# Side-chain swaps in a minibinder against a Nitrospirota retroviral aspartyl protease

## The starting complex

The starting design is a 65-residue, three-helix minibinder modelled against a retroviral aspartyl protease from a Nitrospirota bacterium. All structures and changes in binding described here come from computation, with no measurement behind them.

Target sequence: MSTFTTRIRVSYPARPSASREIELVVDTGATLTKLPSELLADLGITPTSKKQMVLADSSIITREAGHAWIAIDGTADLVPVSFGARGEPPLLGATALEILGFVVDPIDQKLVPRPLRDK

Starting binder sequence: NNEDEELEGLSEEEWLKMMQKSVERMLRRLRRGELPLRSEEQRRELIEMEEDFLKEVKKELKKLQ

Folding the sequences together gives this model.
């Protein structure tokens, strides 16, 4: 059983001093990071697109998406996020980990920095 | 300090420039297939999303310059 949480800082890109910290489950099976819609709205982050999501049972839903500035341990970058409905647990997804340069250590249940593949 | 690890203390213009740089880097990675995506359609949808967002960032940056 390797479910763990981590703490991230979320901000609106143009207003870095207005940030929120949130603790969320790290889920490498989720493509996009999912953040509470209320948290994103409080930060002034509005959706810029809608994305169809394929759920585990092969059903398809439509979900709003946008961008948030996400920081972990002094590493920060712009991350595409989906807007989670009320009551849905927030998740830190695979693209956020790749963008920020982290991998999961499942034994120690933590994020470990990894150099980005980019020149 | 030598590390640019946080955004506190940056002007709005510096923030927008960092966002522009981040989106451009993400677009390069998406076009090269370097992000963990499940399908080519998903990659194309994200590229379109990021291109549209880049236009918005550039527009906001012009308002400050």
């Amino acid at each position: 059983m390797s479910t763990f949480t981590t703490r991230i800082r979320v901000s609106y890109p143009a207003r870095p001093s207005a940030s929120r910290e949130i603790e969320l489950v790290v889920d490498t099976g989720a493509t996009l990071t999912k953040l509470p819609s209320e948290l994103l709205a409080d930060l002034g982050i509005t959706p810029t697109s809608k994305k169809q999501m394929v759920l585990a049972d092969s059903s398809i839903i439509t979900r709003e998406a946008g961008h948030a500035w996400i920081a972990i341990d002094g590493t920060a970058d712009l991350v595409p996020v989906s807007f989670g409905a009320r009551g849905e647990p927030p998740l830190l997804g695979a693209t956020a980990l790749e963008i920020l340069g982290f991998v999961v250590d499942p034994i120690d249940q933590k994020l470990v920095p990894r150099p980005l593949r980019d020149k | 300090n030598n590390e640019d690890e946080e955004l506190e203390g940056l002007s709005e213009e510096e923030w927008l420039k960092m966002m522009q740089k981040s989106v451009e880097r993400m677009l390069r990675r998406l076009r090269r297939g370097e992000l963990p995506l499940r399908s080519e359609e998903q990659r194309r949808e994200l590229i379109e999303m990021e291109e549209d967002f880049l236009k918005e960032v550039k527009k906001e940056l012009k308002k400050l310059q």

Binder L7 in helix 1, with W15, M18 and M19 in helix 2, covers a patch formed by target P13, P16, W69 and L78. Further along helix 2, S22 and R25 make polar contacts with target D77, M26 rests on target P80 and I99, and R29 pairs with target E98. Binder R28 and R32 form salt bridges with target D118.

The following loop lays L35 and P36 against target E98, while R38 hydrogen-bonds to the backbone of target G29. Helix 3 sets M49, E50 and F53 on the strands around target H67.

Each design applies one or more swaps to the working design, the best so far, and is compared with it. Swaps always refer to binder residues.

## The rim and the face of helix 3

E3R+E8L performs on a par with the starting design in silico. In helix 1, E3 only grazes target G74, and arginine finds no lasting partner. In the adjacent loop, L8 turns a glancing contact with target P16 into nonpolar packing, while binder R32 loses its salt bridge to target D118. The starting sequence remains the working design.

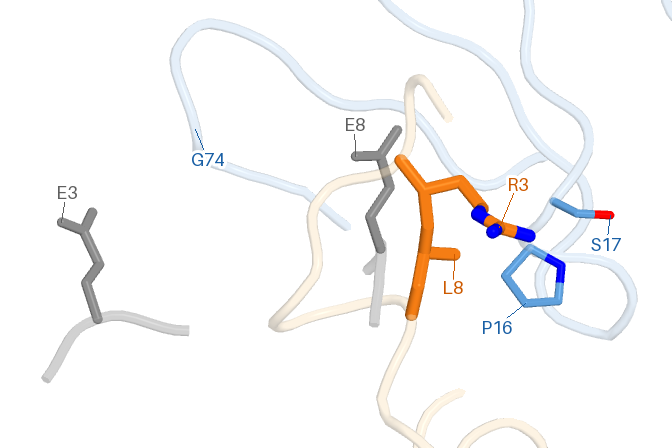
E3R+E8L near target P16, S17 and G74, with old side chains in gray, new ones in orange and target residues in blue. Each close-up shows one of several predicted models, with close polar atoms joined by dashes; some don't hold up in repeat predictions, and the text doesn't count them.

L46I, in helix 3, leaves the score essentially unchanged and is not kept. Leucine brushes target K51, and its isomer brushes target L32 instead, so neither packs firmly. Binder R38 gains a hydrogen bond to target T31, while M19 and M49 lose their packing on target L78 and P80, respectively.

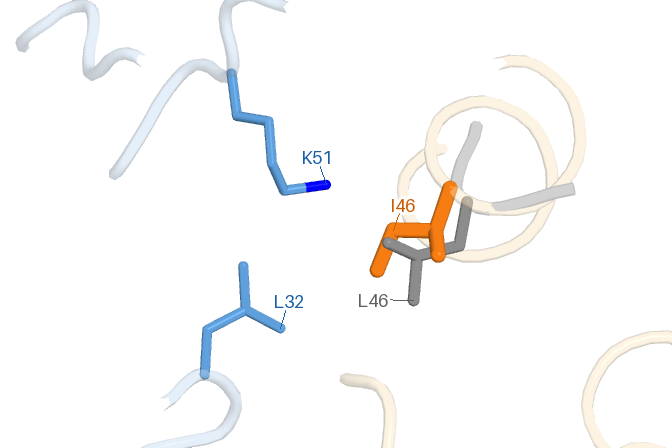
L46I with target L32 and K51.

F53H underperforms in silico and is dropped. The phenylalanine in helix 3 packs on target H67 and L78, whereas the histidine variant has no reliable pose from which to read contacts. A smaller, more polar ring may be a poor substitute against the leucine's nonpolar surface.

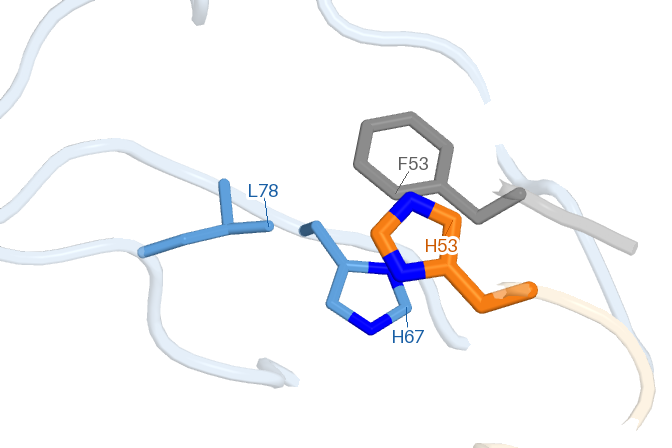
F53H beside target H67 and L78.

By the score, E8D+E56M is level with the working design, which stands. The shorter acid at loop position 8 skims target P16 and S17, much as glutamate skimmed P16. In helix 3, M56 just reaches target T48, where E56 had no stable contact. Binder Q42 gains packing on target T31, and the R32 salt bridge is lost.

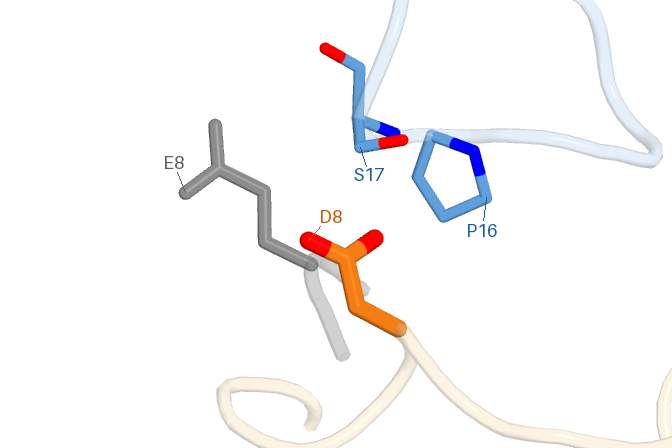
E8D near target P16 and S17.

## Helix 2 and its neighbours

V23T makes no appreciable difference in silico and is set aside. Valine and threonine have similar shapes, and both lie at the edge of contact with target L78, so the added hydroxyl probably has little to disturb. The R32 salt bridge again disappears.

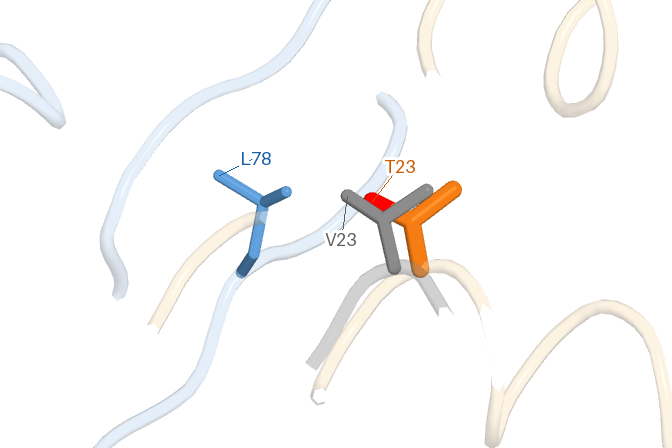
V23T next to target L78.

M19W also scores about the same and is not retained. Tryptophan packs on target P13 and L78 just as methionine does, and the R32 salt bridge is absent. This helix 2 site appears to have room for a large ring without rewarding the extra bulk.

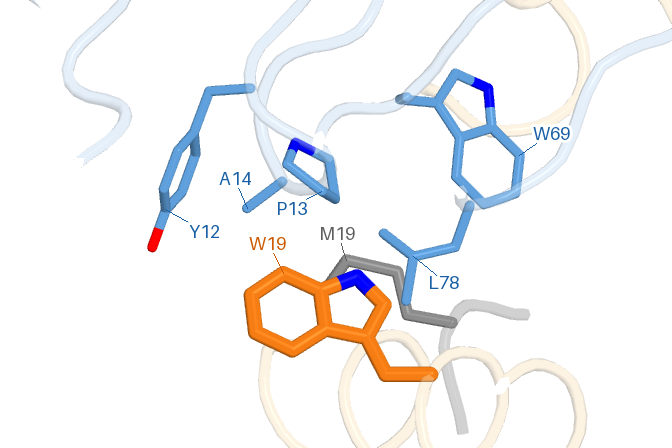
M19W among target Y12, P13, A14, W69 and L78.

The design carrying L7V+E50Q ties with the working design in silico and does not replace it. In helix 1, the shorter valine packs on target S17 in place of W69. In helix 3, Q50 preserves both the hydrogen bond and the packing of E50 with target H67, suggesting that this contact needs no negative charge. Binder R32 loses its bridge here too.

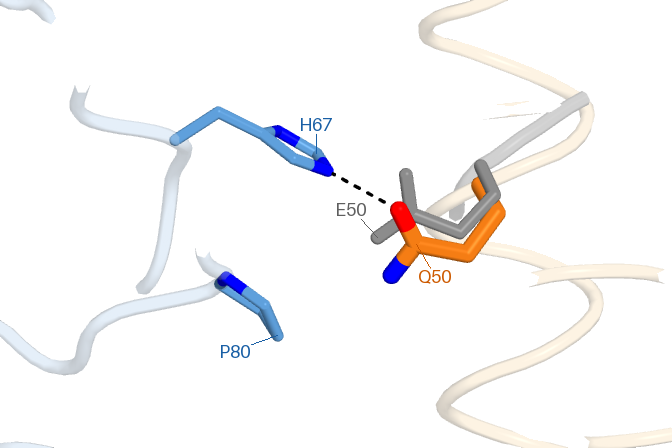
E50Q with target H67 and P80.

Removing two charges with E12Q+E34Q leaves the score about where it was, and neither swap is kept. In helix 2, Q12 gives up the packing of E12 on target A14. Loop residue E34 lightly touches target E98 and R117, and glutamine retains only the former contact. The R32 bridge to target D118 is missing once more, and its repeated loss in level designs suggests that it contributes little.

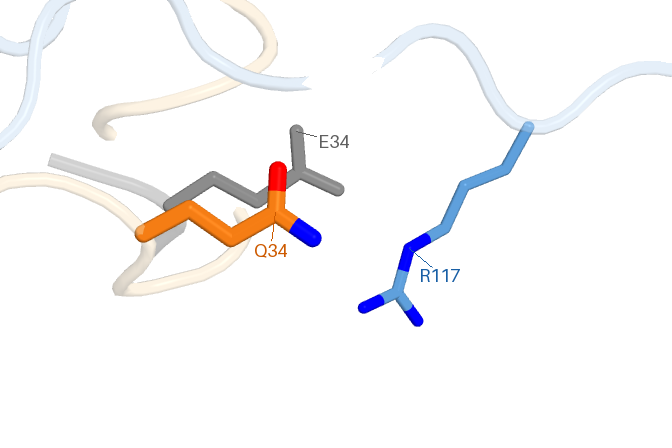
E34Q near target R117.

E12L is likewise neutral in silico, so the working design is unchanged. Leucine loses the contact with target A14 and settles on nothing else. With two replacements now tolerated, that contact looks dispensable.

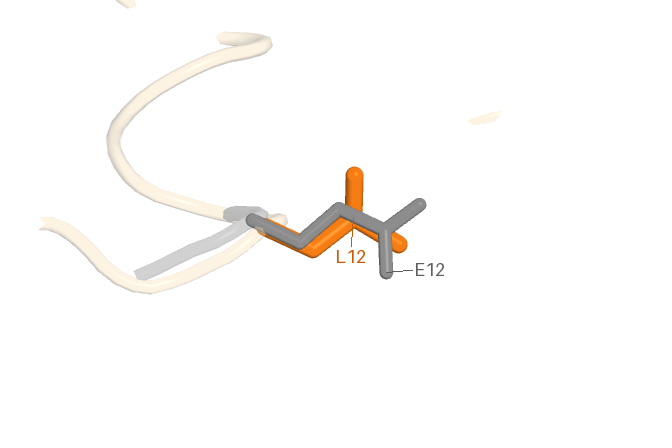
E12L, with the old binder laid onto the new pose and no target residue close enough to draw.

## The loops and the strands around target H67

E8V+L35I is neither superior nor inferior by the score and is not adopted. Like glutamate, V8 only grazes target P16. In the loop after helix 2, the branched I35 trades leucine's packing on target E98 for a faint contact with target T95. Binder Q42 picks up target T31, while M49 loses target P80.

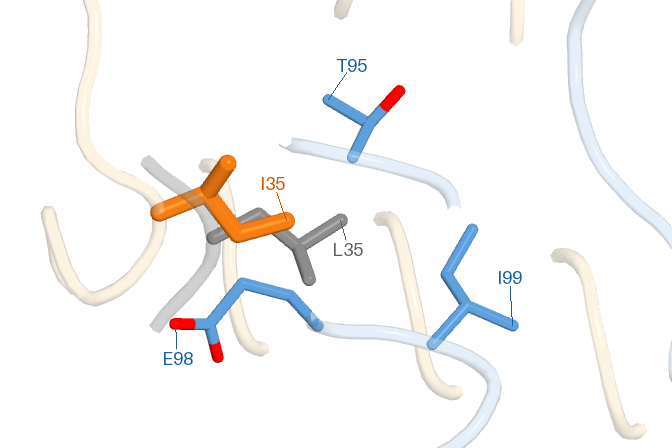
L35I beside target T95, E98 and I99.

The charge reversal E50R matches the working design in silico and is not carried forward. Position 50 leaves target H67: arginine forms a salt bridge with target D77, hydrogen-bonds to the backbone of target L78 and packs on that residue. The pose shifts, bringing binder Q42 to target T95 and L46 to target T95 and I99. Meanwhile, helix 2 loses the contacts of M18, M19 and S22 with target W69, L78 and D77, respectively. These gains and losses plausibly cancel.

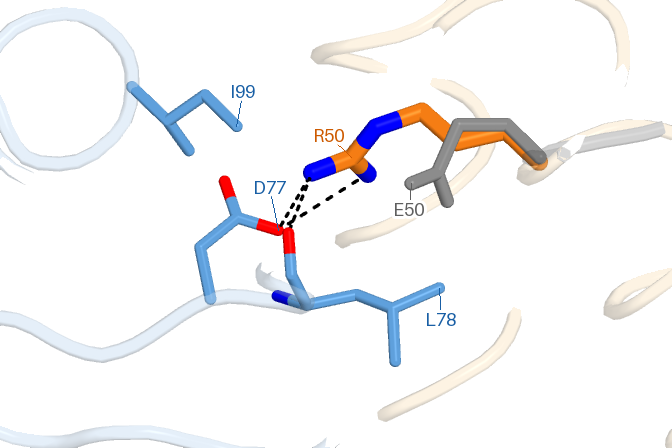
E50R with target D77, L78 and I99, the old binder laid onto the new pose.

## Helix 1 and the strands around target A76

D4L outperforms the starting sequence in silico and becomes the working design. Aspartate at this helix 1 position has no persistent contact, whereas leucine packs on target R9, A71 and A76. The two alanines and the aliphatic part of the arginine offer a surface suited to a nonpolar side chain, which probably explains the gain. Binder R38 also gains packing on target G29 and L46 on target L32, while the R32 salt bridge is lost.

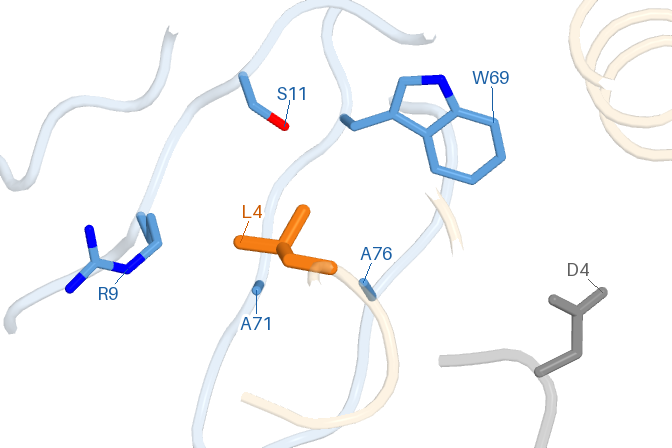
D4L among target R9, S11, W69, A71 and A76, the old binder laid onto the new pose.

Against this new working design, E3W+F53W is inferior by the score and is discarded. E3 skims target G74, T75 and A76, while W3 packs on target W69, A71 and A76. W53 keeps phenylalanine's contacts with target T48 and H67 and adds target G66. Elsewhere, binder L7 gains target P16, but L4 loses target R9 and L46 loses target P80. The larger rings may displace useful packing, although neither swap can be blamed separately.

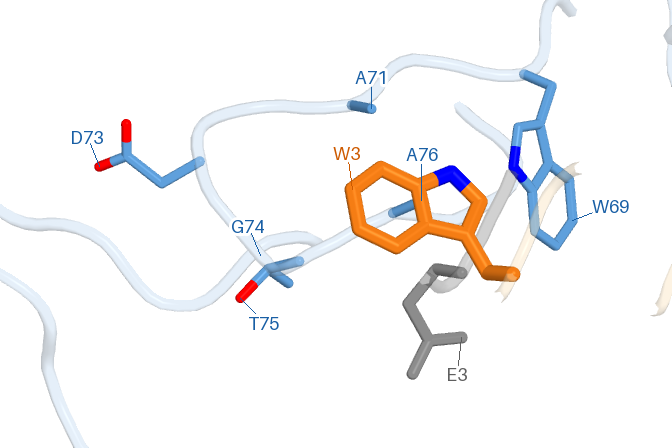
E3W with target W69, A71, D73, G74, T75 and A76.

E3F+E50L underperforms by a wide margin in silico, and the working design stays. The model cannot place this binder with confidence, so the new contacts are unknown. Leucine cannot make the hydrogen bond of E50 to target H67, and every tolerated residue at position 50 is polar. However, this is also a second unfavorable design with an aromatic ring at position 3, so either swap or both could be responsible.

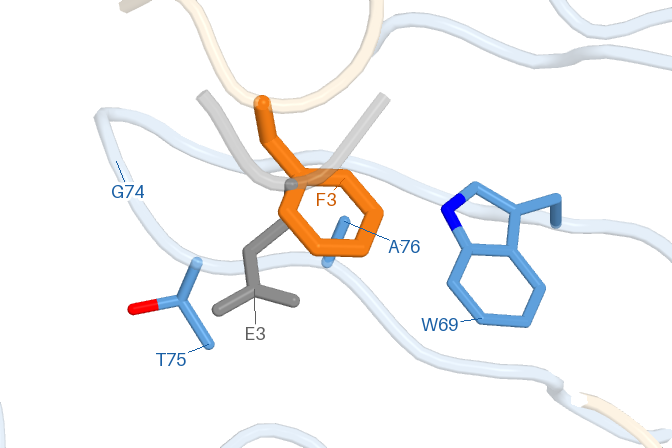
E3F near target W69, G74, T75 and A76.

## Helix 3 and the strand at target S49

M49I+K63A, both in helix 3, is far superior by the score and becomes the working design. Isoleucine keeps methionine's packing on target S49 and A65 but gives up target P80. Neither lysine nor alanine at position 63 makes a sustained contact. Binder D52 now hydrogen-bonds to and packs on target S49, and L46 gains target T31. Binder M26 and L46 lose target P80, and P36 loses target A94.

The compact isoleucine may seat the helix better, and alanine may favor its helical shape. The swaps are not tested separately, and the contacts alone do not account for so large a gain.

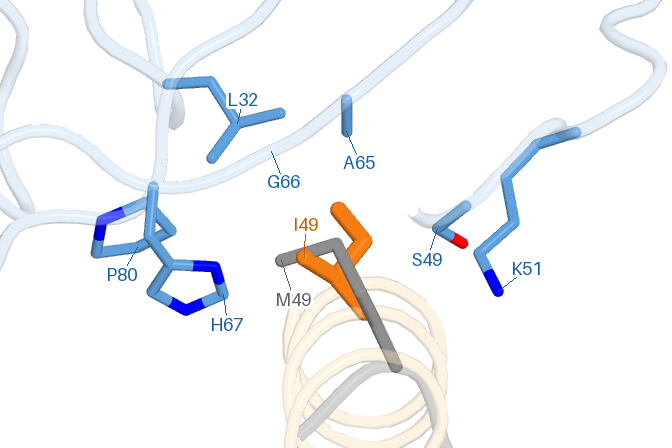
M49I among target L32, S49, K51, A65, G66, H67 and P80.

## Helix 2 and the loop facing target E98

M26H+P36K outperforms the working design in silico and takes its place. In helix 2, M26 packs only on target I99. Histidine keeps that contact, adds packing on target L78, and hydrogen-bonds to both target D77 and the L78 backbone. Loop residue K36 retains proline's packing on target E98 and adds a hydrogen bond to it through the binder backbone, plausibly using the amide NH that proline lacks.

Binder L46 moves from target L32 to T95, while S22 and R38 lose packing on target L78 and G29, respectively. The new hydrogen bonds are a likely source of the gain, but each swap's share is unresolved.

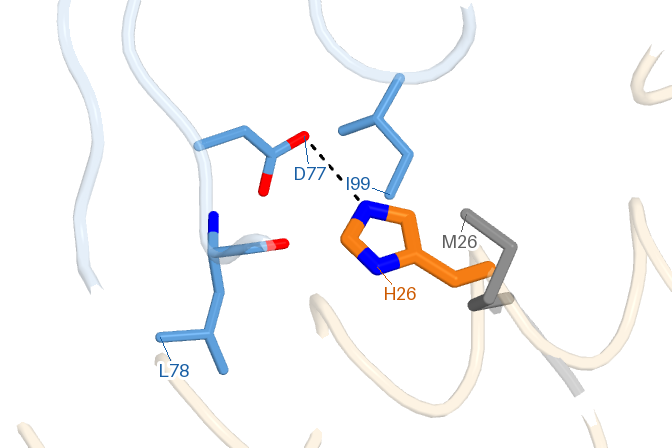
M26H with target D77, L78 and I99.

## The complete interface

The best design overall carries D4L+M26H+P36K+M49I+K63A. It is far superior to the start by the score, and its interface is predicted with confidence.

Final binder sequence: NNELEELEGLSEEEWLKMMQKSVERHLRRLRRGELKLRSEEQRRELIEIEEDFLKEVKKELKALQ

In this model, binder L4 packs on target R9 and S19, while E3 covers target A71, G74 and A76 and forms a salt bridge with target R9. Binder E45 and E48 pair with target R63 and K51, respectively. Binder R29 now lies near target R114, a possible source of repulsion.

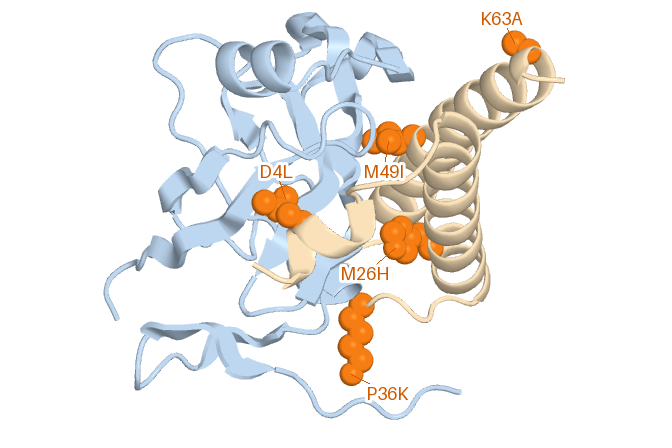
The final complex, with the target in pale blue, the binder in pale orange and side chains that differ from the start as orange spheres.

## What the target favors

The predictions favor nonpolar coverage of target P13, W69 and L78 by binder L7, W15, M18 and M19, extended toward target R9 by leucine at position 4. Around target D77, they favor hydrogen-bond donors: binder S22, R25 and H26. Binder K36 supplies a backbone donor to target E98, although it and H26 are supported only as a pair.

On helix 3, the favored arrangement has a compact hydrophobic residue at 49 against target S49 and A65 (tested only with A63), and an aspartate at 52 bonding to target S49. It also has a polar side chain at 50 and phenylalanine at 53, both against target H67.

The predictions argue against histidine at 53, and against an aromatic residue at 3 combined with either W53 or L50. The swaps tried at rim positions 8, 12, 23, 34 and 56, like the extra bulk at 19, offer no evident gain in predicted binding.